Researcher: The target is a bacterial DUF4388 domain-containing protein, with this sequence: MTRRFEGKTGLEPVVEILRAAGYWAYSLYGDDGRWLVACDTEAGRVDVRLGSDGYLVEVWDVSPGLFYDEEDNRRRLVRERLARLTLIRLSETIRRAPMEPGEEFLSDLWWDDNEHGVGARLRLEIPFSASGQLPTLVAMLLEQLNALIARVEERLLD

The starting minibinder is: MIRELIRRLAEIAKEIAKERGDYEALGLYRMVRRSLNLTDEKLEKYLRKFLRIFERLFPDDADEVKDIVEELER

Structure prediction before any mutation:
Amino acid sequence: MTRRFEGKTGLEPVVEILRAAGYWAYSLYGDDGRWLVACDTEAGRVDVRLGSDGYLVEVWDVSPGLFYDEEDNRRRLVRERLARLTLIRLSETIRRAPMEPGEEFLSDLWWDDNEHGVGARLRLEIPFSASGQLPTLVAMLLEQLNALIARVEERLLD
Amino acid sequence: MIRELIRRLAEIAKEIAKERGDYEALGLYRMVRRSLNLTDEKLEKYLRKFLRIFERLFPDDADEVKDIVEELER
């Protein structure tokens, strides 16, 4: 058996657990040449990857059209540049909230040029033994993601 | 009153996303829904922006938001 399918097999419990909780989870072969479990939800995108010591759980979204209705292209470009600088500074000041021992939490923000909006990503690393907590952790991360994006959007539209 | 209109727009975008599998509608739904976390002072401005985005993205569905536009202009 070749090694190219080891990542897919290692993620089968994730697909099963998330589907049992009602998520439309599926396996996806990523652009980086590695398998992941993905699902699109009303609250955002979920990606779960296999790491060396556990699962890498990532939730993200791009909020479309924050400045889409700006008719003046020059004004739009200036506001988008200011948004990029603001997002970089906010990312530097966002603090990791403690989770459980062995979990690692990271956040990232970016300006998405194609959507003219805010991208946000929350990443949580959990041990393999915590796989049963995935549906609860995904729901929590999606809720936190939406609250984060809303706070950032409020700041950018002031 | 503005929060009710925002909730109604969110439901419209959600139904479009569900019926058509439309990711732009799903994205609009999420953005409209997130605005409910904001203060009342900002909500009318956001609703007006969302309605313009809706009309840009879904010009053939203008009747779906007609009542919201009318109540906002009252």

Modeller: All structures and binding effects here come from prediction, not from laboratory measurement.

Researcher: Is L9F+L26F+Y46R expected to increase the binder's affinity?

Modeller: Yes, a large increase is expected, making this the working design. The start has no reliable placement on the target. Now R46, in binder helix 3, lies against target L157 and forms a salt bridge with D158. That charge pairing may anchor it, though F9 and F26 could help without lasting contacts.

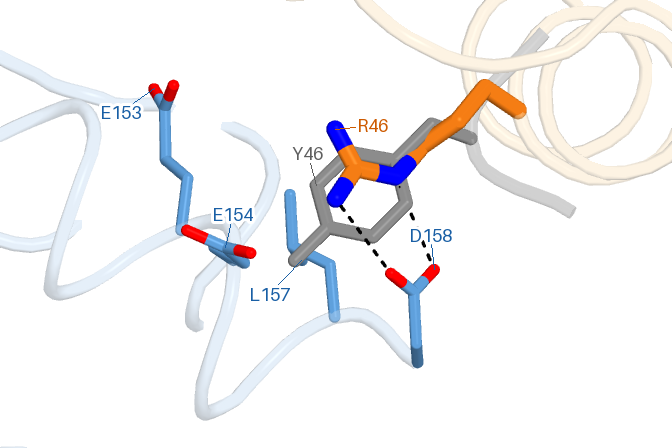
Y46R near target L157 and D158, with the old side chain gray, the new one orange and target residues blue. In every panel, a dashed line is a polar contact in that particular model; the text follows the consensus of the predictions, so the two can differ.

Researcher: Would you keep E24Q+R33Y+R34P or drop it?

Modeller: Drop it; predicted binding suffers badly, and the placement becomes uncertain. In binder helix 2, R34 had a salt bridge to target E153 and a hydrogen bond to N146. Proline offers neither and disrupts helices, making it the leading suspect.

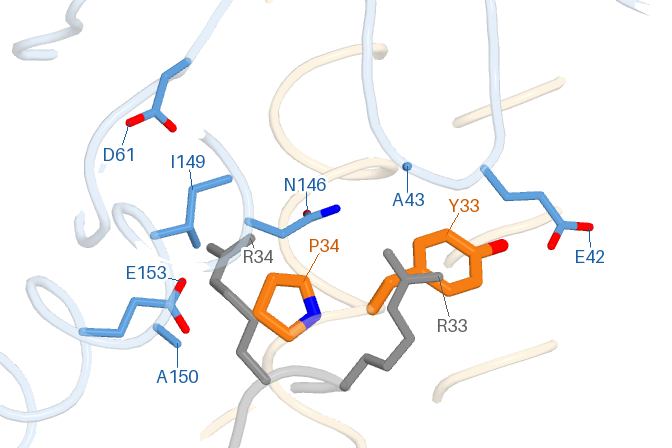
R34P and R33Y near target E42, N146 and E153.

Researcher: How does M31Y+R46E compare with the working design?

Modeller: It is predicted to bind far worse, with no dependable pose. Glutamate at 46 would face target D158 with a like charge, and tyrosine may crowd the spot where M31 met target G65 and L157.

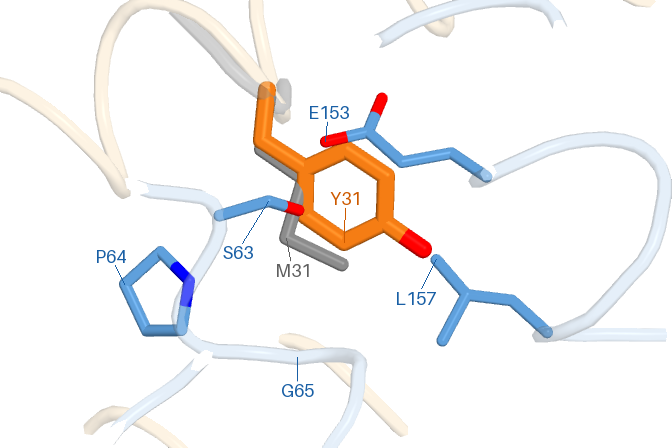
M31Y overlaid on the earlier design's pose, near target G65 and L157.

Researcher: What does K18Y+Y23V+R30H do to binding strength?

Modeller: Predicted strength rises sharply, and all three carry forward. Y18, in binder helix 1, adds a hydrogen bond to target E42, as does the unchanged Y29. V23 reaches target V62 as well as W60, and F26 settles against D40. H30 keeps arginine's bonds to the target's T41 and E42 backbone, trading the D61 salt bridge for a hydrogen bond. Smaller side chains may let helix 2 seat better.

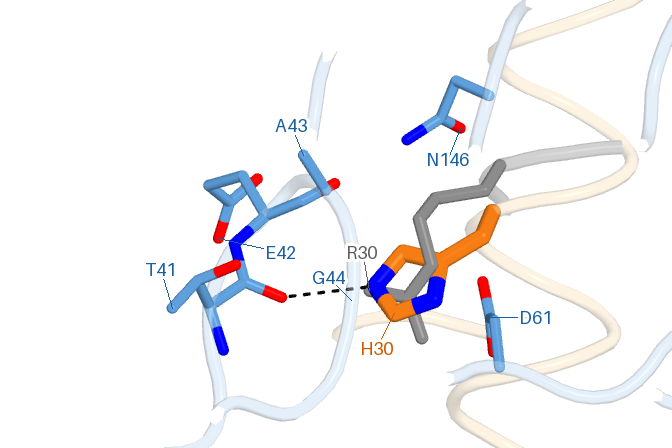
R30H near target T41, E42 and D61.

Researcher: With E24M+R33K, would the binder hold on more firmly?

Modeller: Yes, more firmly in the prediction, so this becomes the working design. Position 24 gives up a hydrogen bond to target H116 and rests on P64 and E115; proline's nonpolar ring plausibly suits methionine. K33 preserves arginine's bonds to target E42, while binder R34 and K49 gain hydrogen bonds to target S63 and the L66 backbone, respectively.

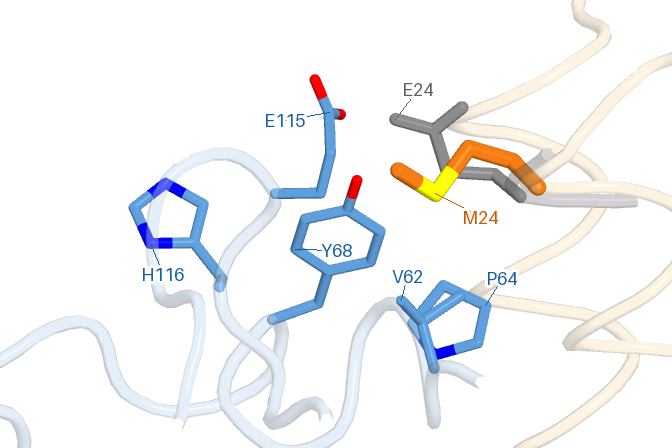
E24M near target P64, E115 and H116.

Researcher: Is F26M+K33E likely to make the binder stickier?

Modeller: No, it is predicted to be much less sticky. F26's contact with target D40 disappears, as do K33's bonds to target E42, which probably repels the new glutamate.

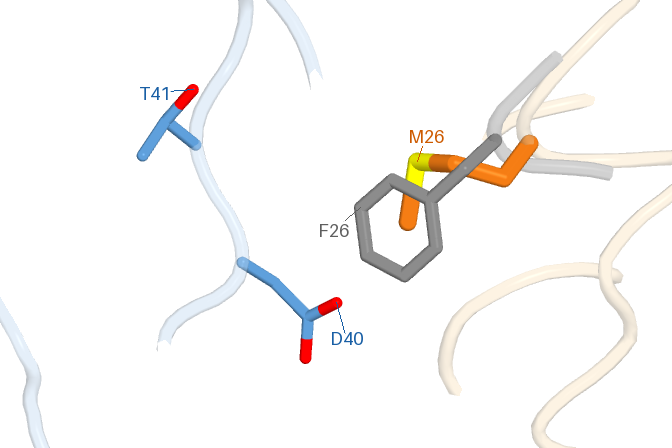
F26M near target D40 and T41.

Researcher: Should K14V+F26E+Y29R raise affinity?

Modeller: No; a large decrease is expected. R29 makes a salt bridge with target E42, but the tyrosine bonds from positions 18 and 29 vanish. E26 loses the ring's contact with target D40, perhaps through charge repulsion.

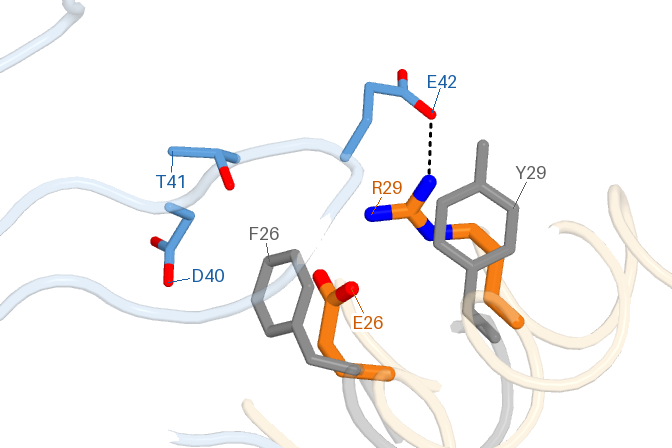
Y29R and F26E near target D40 and E42.

Researcher: Is M24Y+L28W+M31S one to keep?

Modeller: No; modelled binding falls steeply. W28 lies on target P64 and S31 hydrogen-bonds to E153, but position 24 leaves P64, and binder R46 loses its salt bridge to target D158. The larger rings may displace the binder.

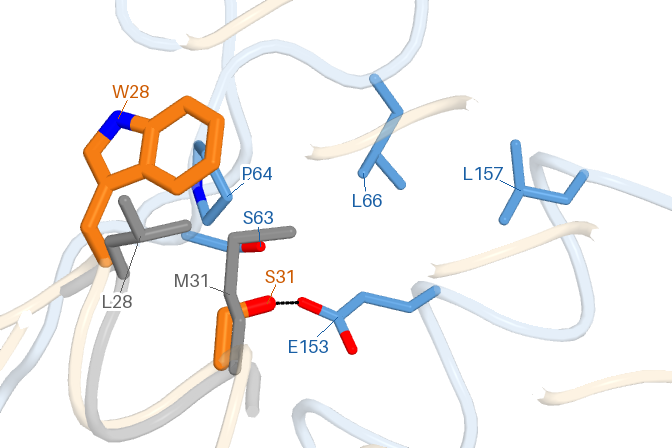
M31S and L28W near target P64 and E153.

Researcher: How does Y29F+M31A+F50Y compare?

Modeller: Predicted binding is comparable, so the working design stays. F29 still leans on target E42 without a hydroxyl, while A31 only grazes P64 and E153, and Y50 brushes L157. Binder K14 gains a salt bridge to target E42, possibly offsetting the lost hydrogen bonds from positions 18 and 29.

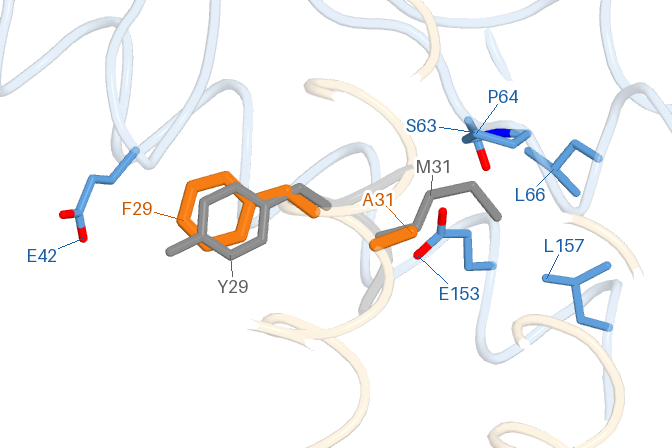
M31A and Y29F near target E42, P64 and E153.

Researcher: What is the impact of K14I+L28V+Y29L?

Modeller: Computed binding weakens greatly. Unlike phenylalanine, leucine at 29 loses touch with target E42. So does position 14, and binder Y18 and K33 lose their hydrogen bonds there. A ring at 29 may support this whole cluster.

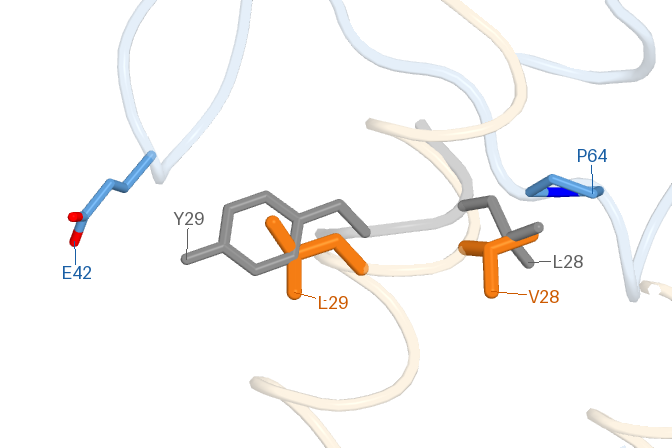
Y29L and L28V near target E42 and P64.

Researcher: Would V23R+G27I+R56D give a firmer grip?

Modeller: No, a far looser one is predicted, with no trustworthy pose. Binder G27 sits close to target D61, V62 and P64, where isoleucine may not fit. The variant also replaces V23 and R56, which rested on the target's aromatic W60 and Y68.

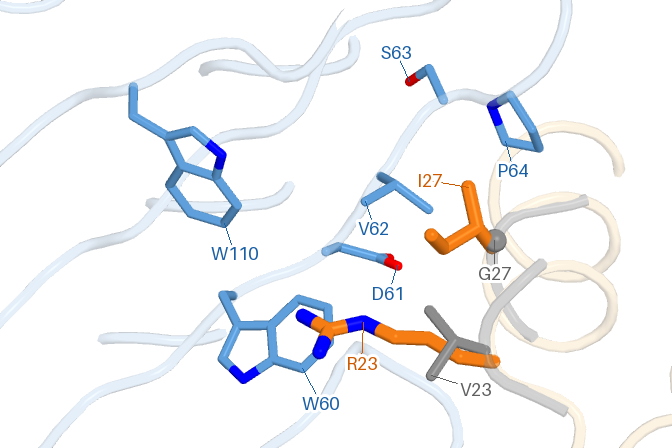
V23R and G27I overlaid on the earlier design's pose, near target W60, V62 and P64.

Researcher: Is V23S+N37K likely to be stickier?

Modeller: No, the prediction is about unchanged, and it is not adopted. Serine still meets target W60, suggesting that position 23 tolerates a small polar group. K37, in a binder loop, only skims target E154.

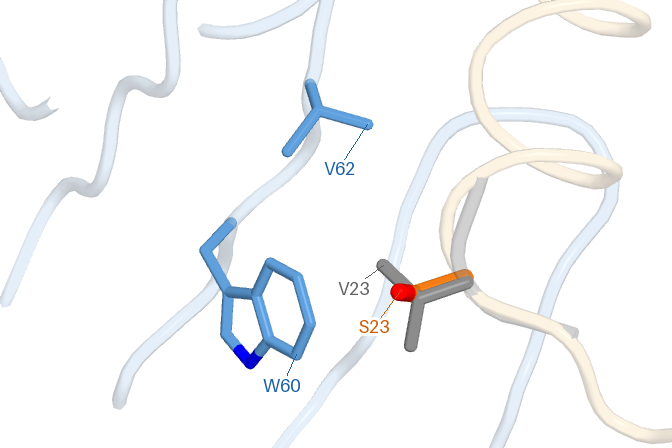
V23S near target W60 and V62.

Researcher: Is higher affinity expected from G27F+H30R+M31A?

Modeller: No, much lower affinity is expected. F27 reaches target W60, V62, P64 and E115, but binder V23 and M24 come off W60 and P64, as though the ring wedges them away. R30 regains the target D61 salt bridge but loses the E42 backbone bond.

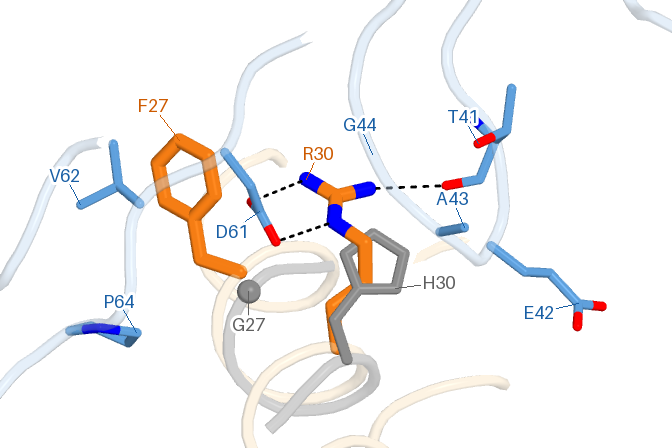
H30R and G27F near target E42, D61, V62 and P64.

Researcher: Keep or drop E15R+M31A+R56K?

Modeller: Drop it; predicted binding declines. A31 loses methionine's contact with target S63 and P64, K56 retains little contact with Y68, and position 15 stays off the interface. M31A was tolerated in another combination, so it may not be the cause.

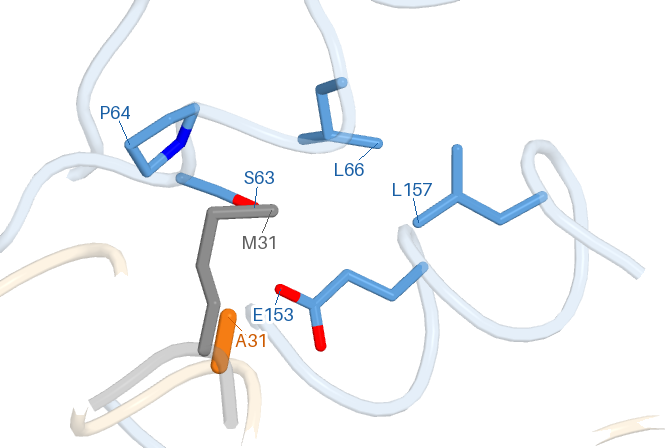
M31A near target S63, P64 and E153.

Researcher: How does M24E+M31A+L57W measure up?

Modeller: It is predicted to bind far worse. E24 moves from target P64 and E115 back to H116, which the bulky W57 also reaches. Binder K49 loses its bonds to target L66 and D69, hinting that helix 3 shifts.

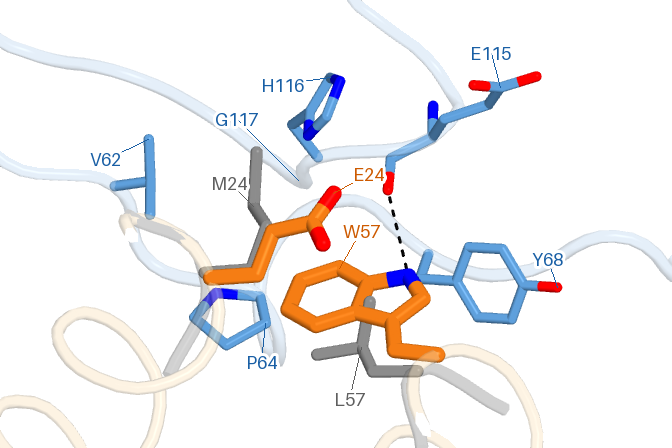
L57W and M24E near target P64, E115 and H116.

Researcher: How does K14R+F26V+R46Y affect binding?

Modeller: Predicted strength drops sharply, despite a salt bridge from R14 to target E42. V26 does not reach target D40, and Y46 stays on L157 but offers D158 a hydrogen bond in place of a charge pair. Either loss could matter.

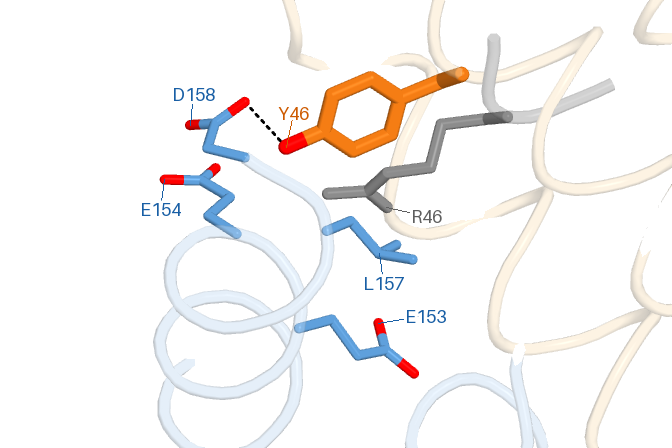
R46Y near target L157 and D158.

Researcher: Would the binder hold more firmly with F26V+K42F?

Modeller: No, far less firmly by prediction, and its placement is unresolved. Binder K42 only brushed target D158, so losing F26 from target D40 seems the likelier cause, though removing a positive charge could contribute.

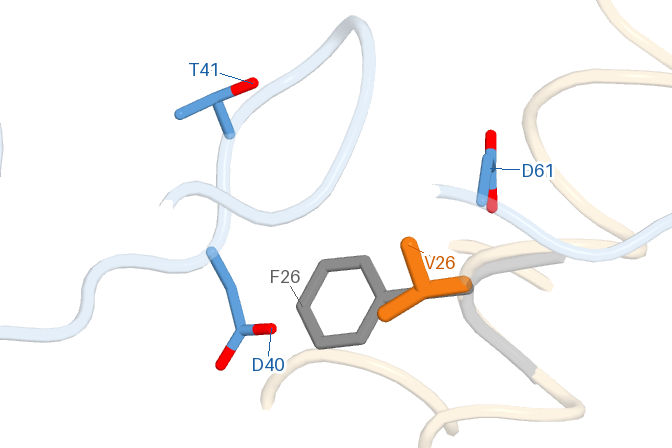
F26V overlaid on the earlier design's pose, near target D40.

Researcher: Which design is best overall?

Modeller: The one combining L9F+L26F+Y46R, K18Y+Y23V+R30H and E24M+R33K, predicted to bind far better than the start, with a confident interface: MIRELIRRFAEIAKEIAYERGDVMAFGLYHMVKRSLNLTDEKLEKRLRKFLRIFERLFPDDADEVKDIVEELER

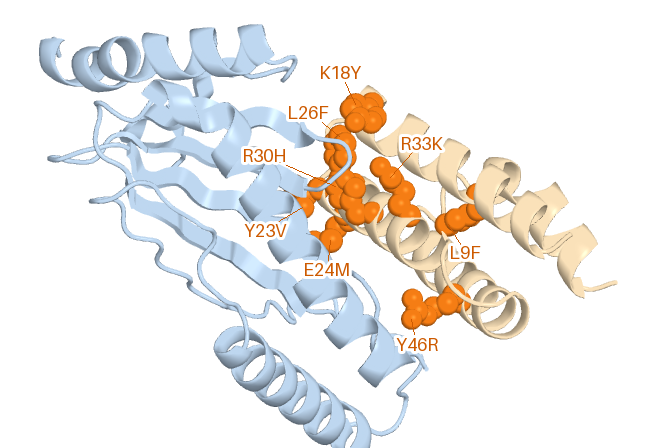
The final complex, with the target pale blue, the binder pale orange and side chains differing from the start as orange spheres.

Researcher: What does this target want from a binder?

Modeller: The predictions favor positive charges facing its acidic residues: binder K33 at target E42, R34 at D61 and E153, R46 at D158, and K49 and R52 at D69. Around target D40 to G44 they favor rings: binder Y18, F26, H30 and an aromatic residue at 29. Binder M24, M31, I53 and L57 supply nonpolar cover for target P64, while R56 lies on Y68 and valine or serine at 23 meets W60.

They disfavor acids at binder positions 24, 26, 33 and 46, proline at 34, bulk in place of G27, and giving up F26. Because replacements always came in groups, each preference remains an inference.